Replacements in a minibinder against a Streptomyces DUF4232 domain-containing protein

The target is a DUF4232 domain-containing protein from Streptomyces.

Target sequence: MKFAIKEVKSPINHALITATNTGSKPCRIYRYPALRLSENSQSETARLGPSQPQAVVTLDRGATAYAGLITASVDRNSQNKVTTSSIGLSLHGPDAGDSSTENGVDVTVPGGSLYVEDDNAQVTFWQDNVSDALAW

Starting binder sequence: GEKRNAAAVDFASAEAAKEAAAAVQKDAGLSKYVKGTISVRPHRVPVRGLTESEGKLLSELAKKVKDPKEAAEILKKFLEKLEKENQ

A model of the two together, with the target as the first chain:
């Protein structure tokens, strides 16, 4: 599984996270990416529960899943604004009670700089299309 | 305290959700709160700047309203009030 992140121009305050099945067999990608947006993060990025798709996303060989990261809120109350050059990303297992099933990987931010409000950021569940990942 | 990130507002129908999202998007002062609807859940509108509790409350109100224009006014009036409180 290969991961990437990129900041998107529209909508503002968003980044797109991708997971591509680089293996030879179909796989499932569960729940949402467990993210740490900086080394000082006290907890994983909050998930957007209402973004959960009705079925688990299955990735054929070479297929990509998408998650939207809201990097900042519309209000002005952030107490933890950071600029990060990479994010920590871990996957979940199939059970809702599972912790992350592997040690996280570092995903490099293209251009080396992503502005985030670590206390306000939210991430969608994995989607099979970009539009639903970026609808939040 | 609850954070003001994004929350879902559920409408009685996809038509009501689409009307509500469009009404907010057309208002230059409110367009920042809504990008659109979700293709796999077309009765649901993601709304930025809401708490989870506010999303649930609005959903309870919006689900009771069949007329799309009336449902859109519920969301729009709430966001107008929220916009004033943020000044």
């Amino acid at each position: 599984m290969k991961f990437a992140i990129k900041e998107v121009k529209s909508p503002i305050n968003h980044a797109l996270i991708t997971a591509t099945n680089t293996g030879s067999k179909p796989c499932r990608i569960y729940r949402y990416p467990a993210l740490r947006l900086s080394e000082n993060s006290q907890s994983e990025t909050a998930r957007l529960g209402p973004s959960q798709p009705q079925a688990v996303v299955t990735l054929d060989r070479g297929a990509t899943a998408y998650a939207g990261l809201i990097t900042a809120s519309v209000d002005r109350n952030s107490q933890n604004k950071v600029t990060t050059s990479s994010i920590g990303l871990s996957l979940h297992g199939p059970d809702a009670g599972d912790s992350s099933t592997e040690n996280g990987v570092d995903v490099t931010v293209p251009g080396g700089s992503l502005y985030v409000e670590d206390d306000n950021a939210q991430v969608t569940f994995w989607q099979d299309n970009v539009s639903d990942a970026l609808a939040w | 305290g609850e954070k003001r990130n994004a929350a879902a507002v559920d409408f009685a129908s996809a038509e009501a959700a689409k009307e509500a999202a469009a009404a907010v998007q057309k208002d230059a002062g409110l367009s920042k709160y809504v990008k659109g609807t979700i293709s796999v859940r077309p009765h649901r509108v993601p709304v930025r700047g809401l708490t989870e509790s506010e999303g649930k409350l609005l959903s309870e109100l919006a689900k009771k309203v069949k007329d799309p224009k009336e449902a859109a006014e519920i969301l729009k009036k709430f966001l107008e009030k929220l916009e004033k409180e943020n000044q």

All structures here are predicted, and the binding outcomes are computed from their interfaces rather than measured.

Problem: With the starting binder as the reference, what do the loop replacements Y33→I and K35→N do?

Solution: They are predicted to be very damaging. In the reference, K35 rests against target P11, while Y33 has no consistent partner. The variant cannot be placed reliably on the target. A shorter asparagine may miss the proline, but either replacement could be responsible.

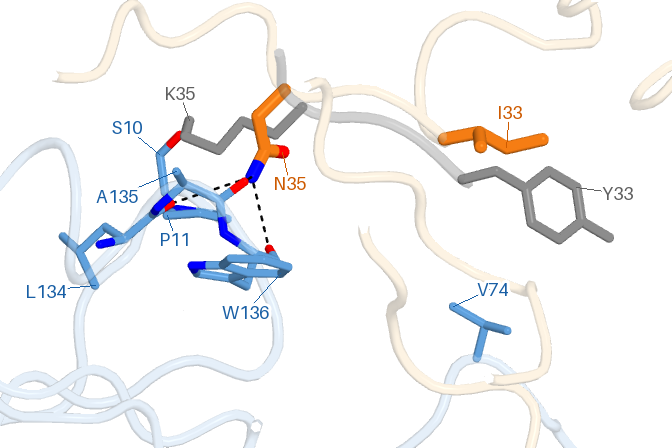
Binder K35→N and Y33→I near target P11, A135 and W136, with old side chains gray, new ones orange and target residues blue. Here and below, any dashes link polar atoms that lie close in one sampled model; the text counts only contacts that most of the models share.

Problem: How does the binder fare with G36→K and I38→T in a loop, plus K63→A in helix 2?

Solution: It is expected to be a much weaker binder, with an uncertain position on the target. Of the original residues, only I38 makes steady contact, against target D132 and W136. Threonine offers less nonpolar surface, though losing glycine's flexibility may also matter.

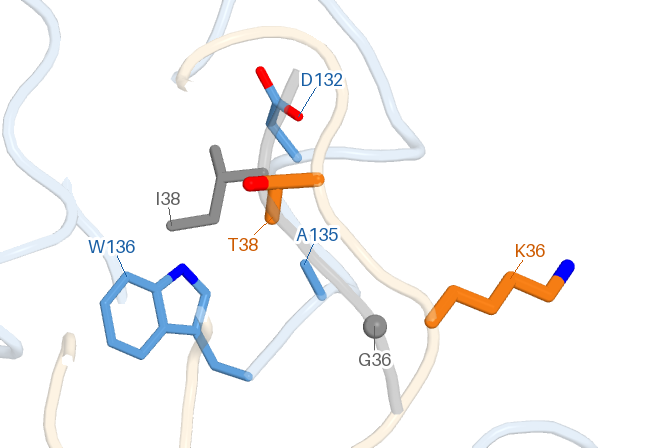
Binder I38→T and G36→K, overlaid on the reference pose near target D132, A135 and W136.

Problem: What follows from R4→T in a binder loop and P46→F in strand 2?

Solution: The pair is expected to reduce affinity sharply. In the reference, R4 lies against target D75, a suitable pairing of charges, and P46 against target A135 and W136. No dependable complex emerges for the variant, and the two effects cannot be separated.

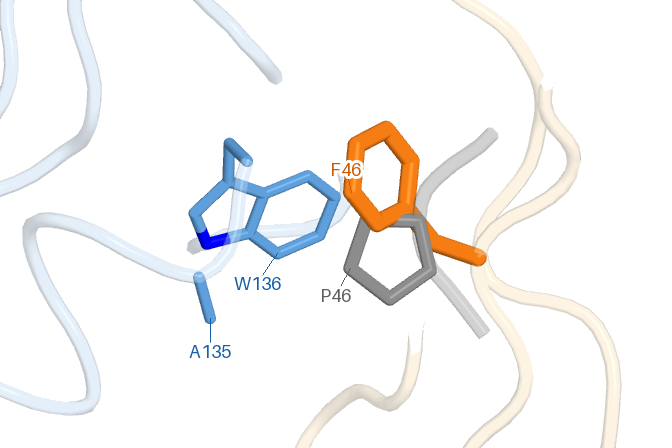
Binder P46→F beside target A135 and W136.

Problem: What does the binder loop replacement S39→M do alone?

Solution: The variant is far inferior by the score. S39 hydrogen-bonds to target D132 through both backbone and side chain, whereas M39 leaves the binding mode unresolved. A small hydroxyl suits a carboxylate, and methionine probably gives up that bond while adding awkward bulk.

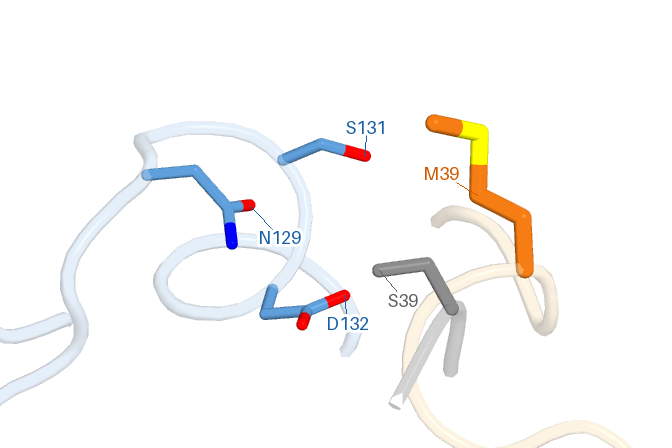
Binder S39→M, overlaid on the reference pose near target N129, S131 and D132.

Problem: How do A6→Q in strand 1 and I38→R in a loop affect the binder?

Solution: It is predicted to bind much more weakly and has no reliable placement. Previously, the A6 backbone bonds to target Q122, and I38 meets target D132 and W136. Arginine might seem a match for aspartate, but its length, or crowding by the new glutamine, may outweigh any attraction.

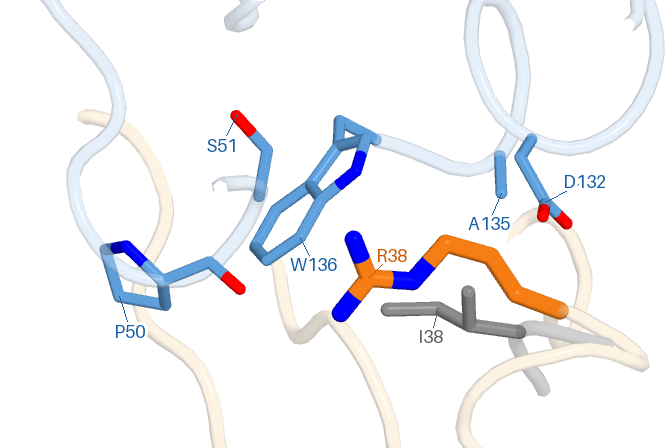
Binder I38→R, overlaid on the reference pose near target P50, D132 and W136.

Problem: What happens when binder strand 2 takes R44→I and R48→W?

Solution: This step is predicted to be highly damaging. In the reference, R44 touches target P50 and R48 touches target W136, each also bonding to its partner's backbone. Neither newcomer has arginine's long, flexible reach to a carbonyl, which may explain why the variant docks so uncertainly.

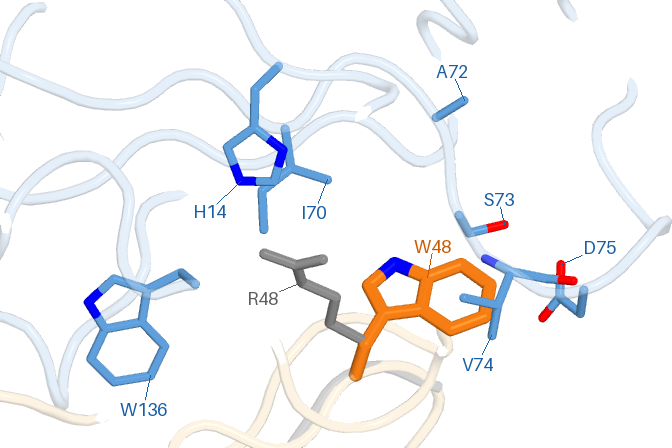
Binder R48→W, overlaid on the reference pose near target H14, V74 and W136.

Problem: Where does a binder with N5→L in strand 1, I38→L in a loop and R44→A in strand 2 stand?

Solution: The set is predicted to be tolerated, about level with the reference, and is not kept. L5 still touches target N120 and Q122 but loses asparagine's hydrogen bond. L38 retains target W136, and A44 gives up target P50. Elsewhere, binder R48 gains contact with target V74, while binder R41 loses its bond to target Q52. R44 thus seems dispensable in this setting.

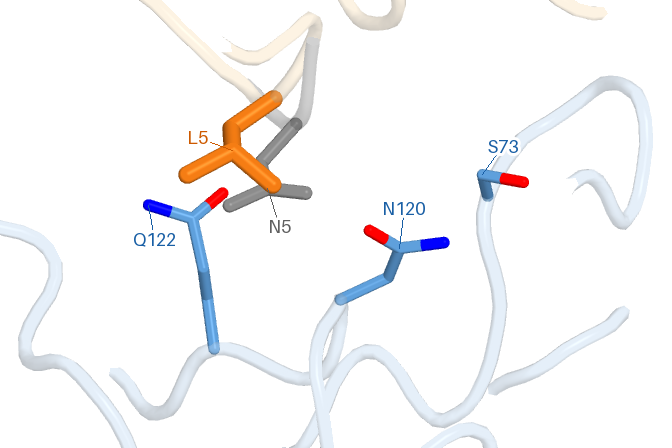
Binder N5→L beside target S73, N120 and Q122.

Problem: What is the effect of N5→F alone in binder strand 1?

Solution: A much weaker binder is expected. N5 bonds to the target N120 backbone and lies against target Q122, but F5 yields no trustworthy arrangement. Since leucine is accepted in the previous combination, the large, rigid ring is a likelier cause than the missing bond alone.

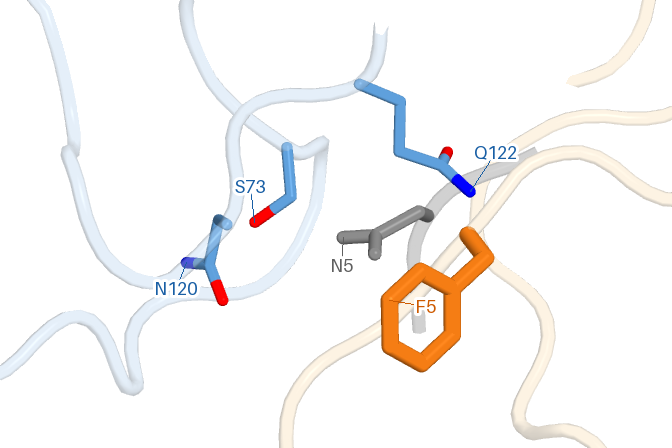
Binder N5→F, overlaid on the reference pose near target S73, N120 and Q122.

Problem: What comes of A6→E in binder strand 1, K35→R in a loop and R48→Q in strand 2?

Solution: Together they are expected to reduce affinity greatly. The original residues meet target Q122, P11 and W136, respectively, and the new complex is too uncertain to read. Glutamine lacks arginine's reach and charge, but its share of the loss is unknown.

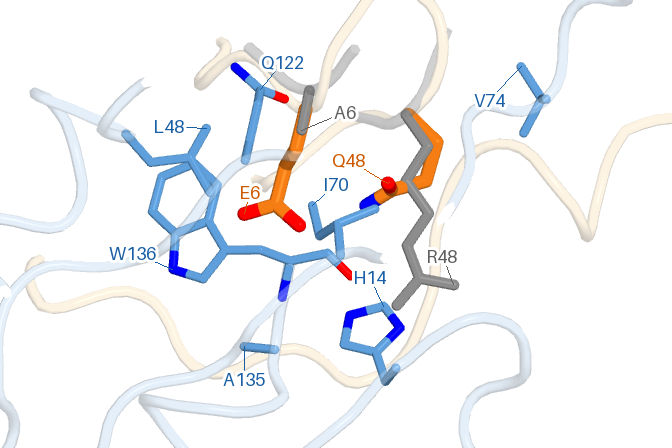
Binder A6→E and R48→Q, overlaid on the reference pose near target V74, Q122 and W136.

Problem: How does N5→H in binder strand 1 compare with the reference?

Solution: It is predicted to bind more tightly and becomes the new reference. Where asparagine bonds to the target N120 backbone, histidine bonds to and rests against target Q122. Binder R44 also stops leaning on target P50. A ring smaller and more polar than phenylalanine's plausibly suits this amide-rich patch.

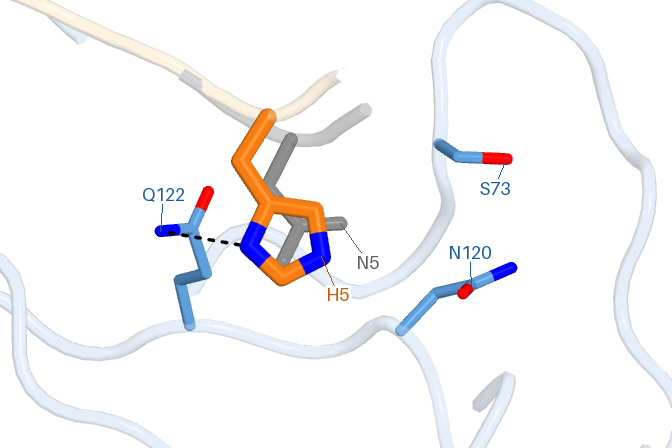
Binder N5→H beside target S73, N120 and Q122.

Problem: With H5 in place, what do K3→N in a binder loop and A7→V in strand 1 do?

Solution: The result is far inferior by the score, with no settled binding mode. In the reference, K3 bonds to target N120 and the backbone of target D119, while A7 only grazes target W136. Asparagine may be too short for those bonds, although valine could contribute too.

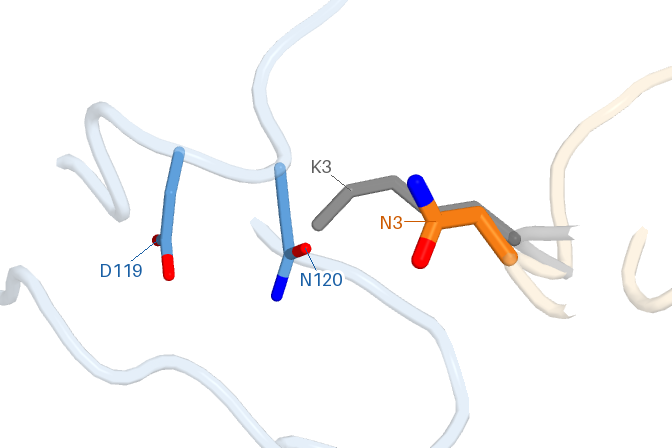
Binder K3→N, overlaid on the reference pose near target D119 and N120.

Problem: What does P46→I alone do in binder strand 2?

Solution: It is predicted to be severely damaging. P46 fits against target A135 and W136, and with isoleucine the binder has no convincing placement. Nonpolar character is apparently insufficient, so proline's compact ring or its restraint on the backbone probably matters.

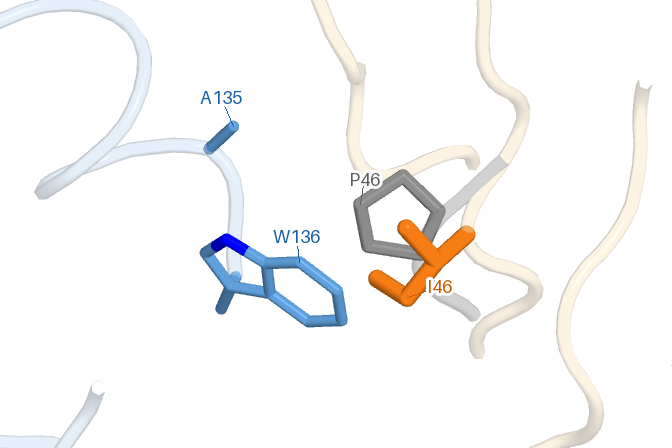
Binder P46→I beside target A135 and W136.

Problem: How does the binder respond to T37→I in a loop and R48→D in strand 2?

Solution: Much weaker binding is predicted. Beforehand, T37 just brushes target A135, and R48 lies against target V74 and W136; afterward, the contacts are indeterminate. A short acid seems a poor substitute for arginine, but this step does not isolate it.

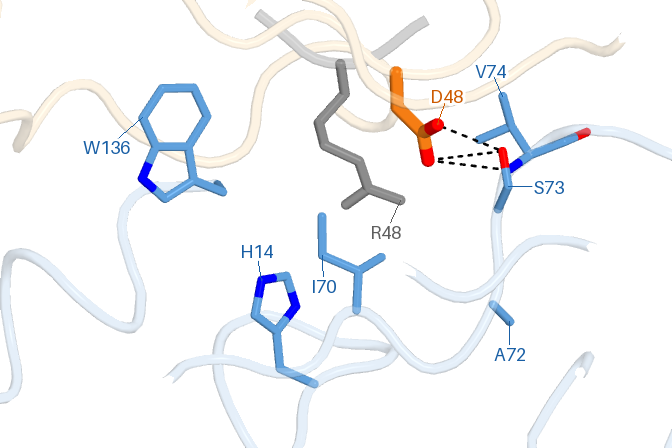
Binder R48→D near target H14, I70, V74 and W136.

Problem: What results from A7→Q in binder strand 1 and V40→S in a loop?

Solution: The pair is expected to enhance affinity, and both enter the reference. Q7, like alanine, only skims target W136. S40 keeps the backbone bond to target D132 and adds contact with target P53. Binder R48 gains bonds to the backbone of target L134 and A135, while binder A6 loses its bond to target Q122. The binder may settle a little differently, but neither replacement can take sole credit.

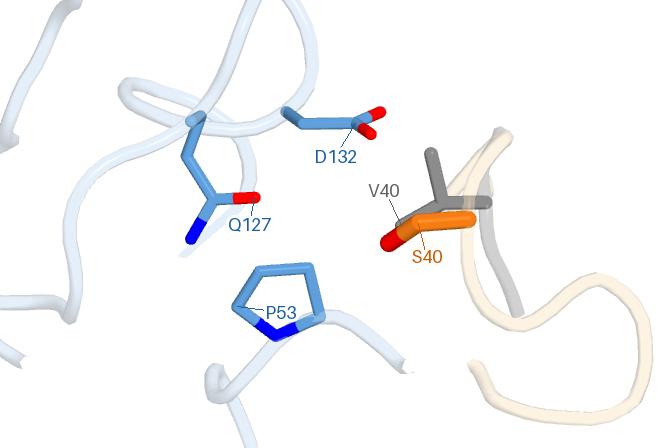
Binder V40→S beside target P53, Q127 and D132.

Problem: What do H5→S in binder strand 1 and the loop replacements S40→H and R41→N do together?

Solution: They are predicted to be advantageous, and all three carry forward. H40 keeps contact with target P53 and bonds to target Q127, in place of the backbone bond to target D132. S5 loses histidine's bonds and scarcely reaches target Q122, N41 gives up target Q52 and Q54, and binder I38 leaves target D132. Histidine's longer polar reach at position 40 may offset these losses, though the contacts do not fully explain the gain.

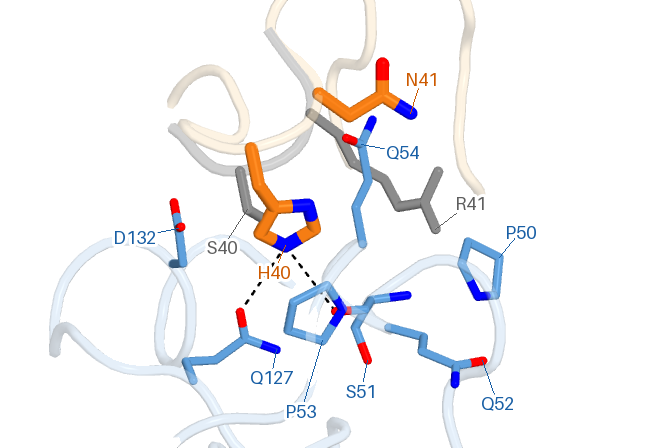
Binder S40→H and R41→N near target Q52, P53, Q54 and Q127.

Problem: How does the binder loop replacement T37→N fare against this reference?

Solution: It is expected to give a far weaker binder, with no reliable docking. T37 makes only glancing contact with target D132, so the contacts do not explain the loss. Threonine may help shape the loop that presents binder I38, S39 and H40.

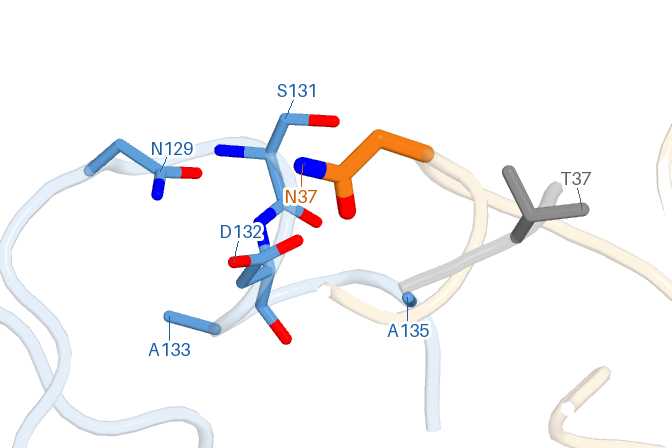
Binder T37→N, overlaid on the reference pose near target S131, D132 and A135.

Problem: What is the effect of A62→V in binder helix 2?

Solution: Predicted affinity is essentially unchanged, and the reference keeps alanine. Neither residue has a steady target partner, so the extra bulk probably sits clear of the interface.

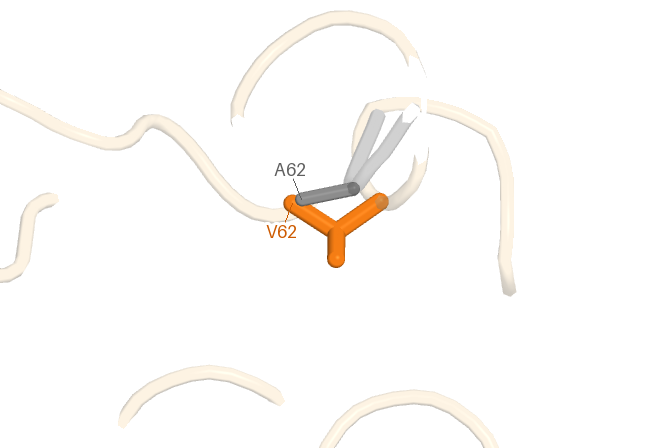
Binder A62→V, with no target residue close enough to be drawn.

Problem: What happens with K3→Y in a binder loop and P46→Y in strand 2?

Solution: The variant is far inferior by the score and cannot be positioned with confidence. In the reference, K3 bonds to the target D119 backbone and touches target N120, while P46 meets target A135 and W136. Losing proline could suffice, as P46→I suggests, but Y3 may add to the harm.

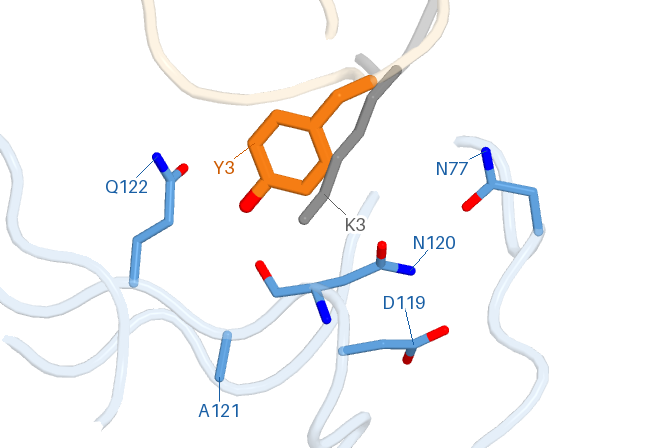
Binder K3→Y, overlaid on the reference pose near target D119, N120 and Q122.

The best design overall is the reference formed by H5→S, S40→H and R41→N. It differs from the start by N5→S, A7→Q, V40→H and R41→N, has a confidently modelled interface, and is predicted to bind much more tightly than the starting binder.

Final binder sequence: GEKRSAQAVDFASAEAAKEAAAAVQKDAGLSKYVKGTISHNPHRVPVRGLTESEGKLLSELAKKVKDPKEAAEILKKFLEKLEKENQ

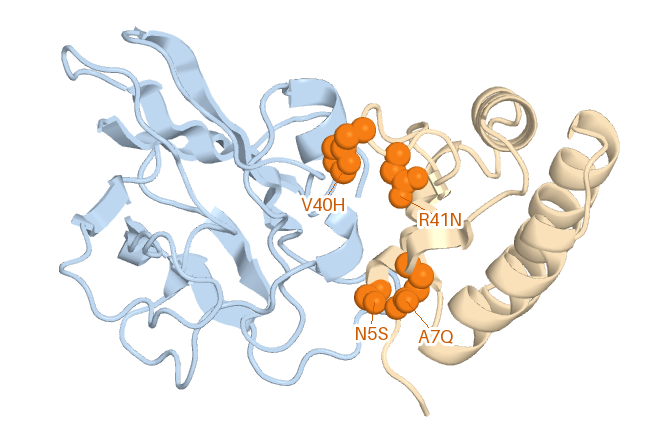
The whole final complex, with the target pale blue, the binder pale orange and side chains that differ from the start as orange spheres.

The predictions favor a binder that surrounds target W136 with small residues at positions 6 and 8, an aliphatic side chain at 38, proline at 46 and arginine at 48, which also bonds to the backbone of target L134, A135 and W136. They favor a small hydroxyl at 39 for target D132, threonine nearby at 37, and a polar residue such as histidine at 40 for target P53 and Q127. Binder K3 and R4 supply long, basic side chains beside target D119 and D75.

Single replacements argue most clearly against phenylalanine at binder position 5, asparagine at 37, methionine at 39 and isoleucine at 46. The case for keeping binder K3, R4, A6, an aliphatic residue at 38 and R48 rests on contacts and combined replacements. The predictions leave more freedom at binder positions 41, 44 and 62, and at 5, where histidine and serine both appear in improved designs.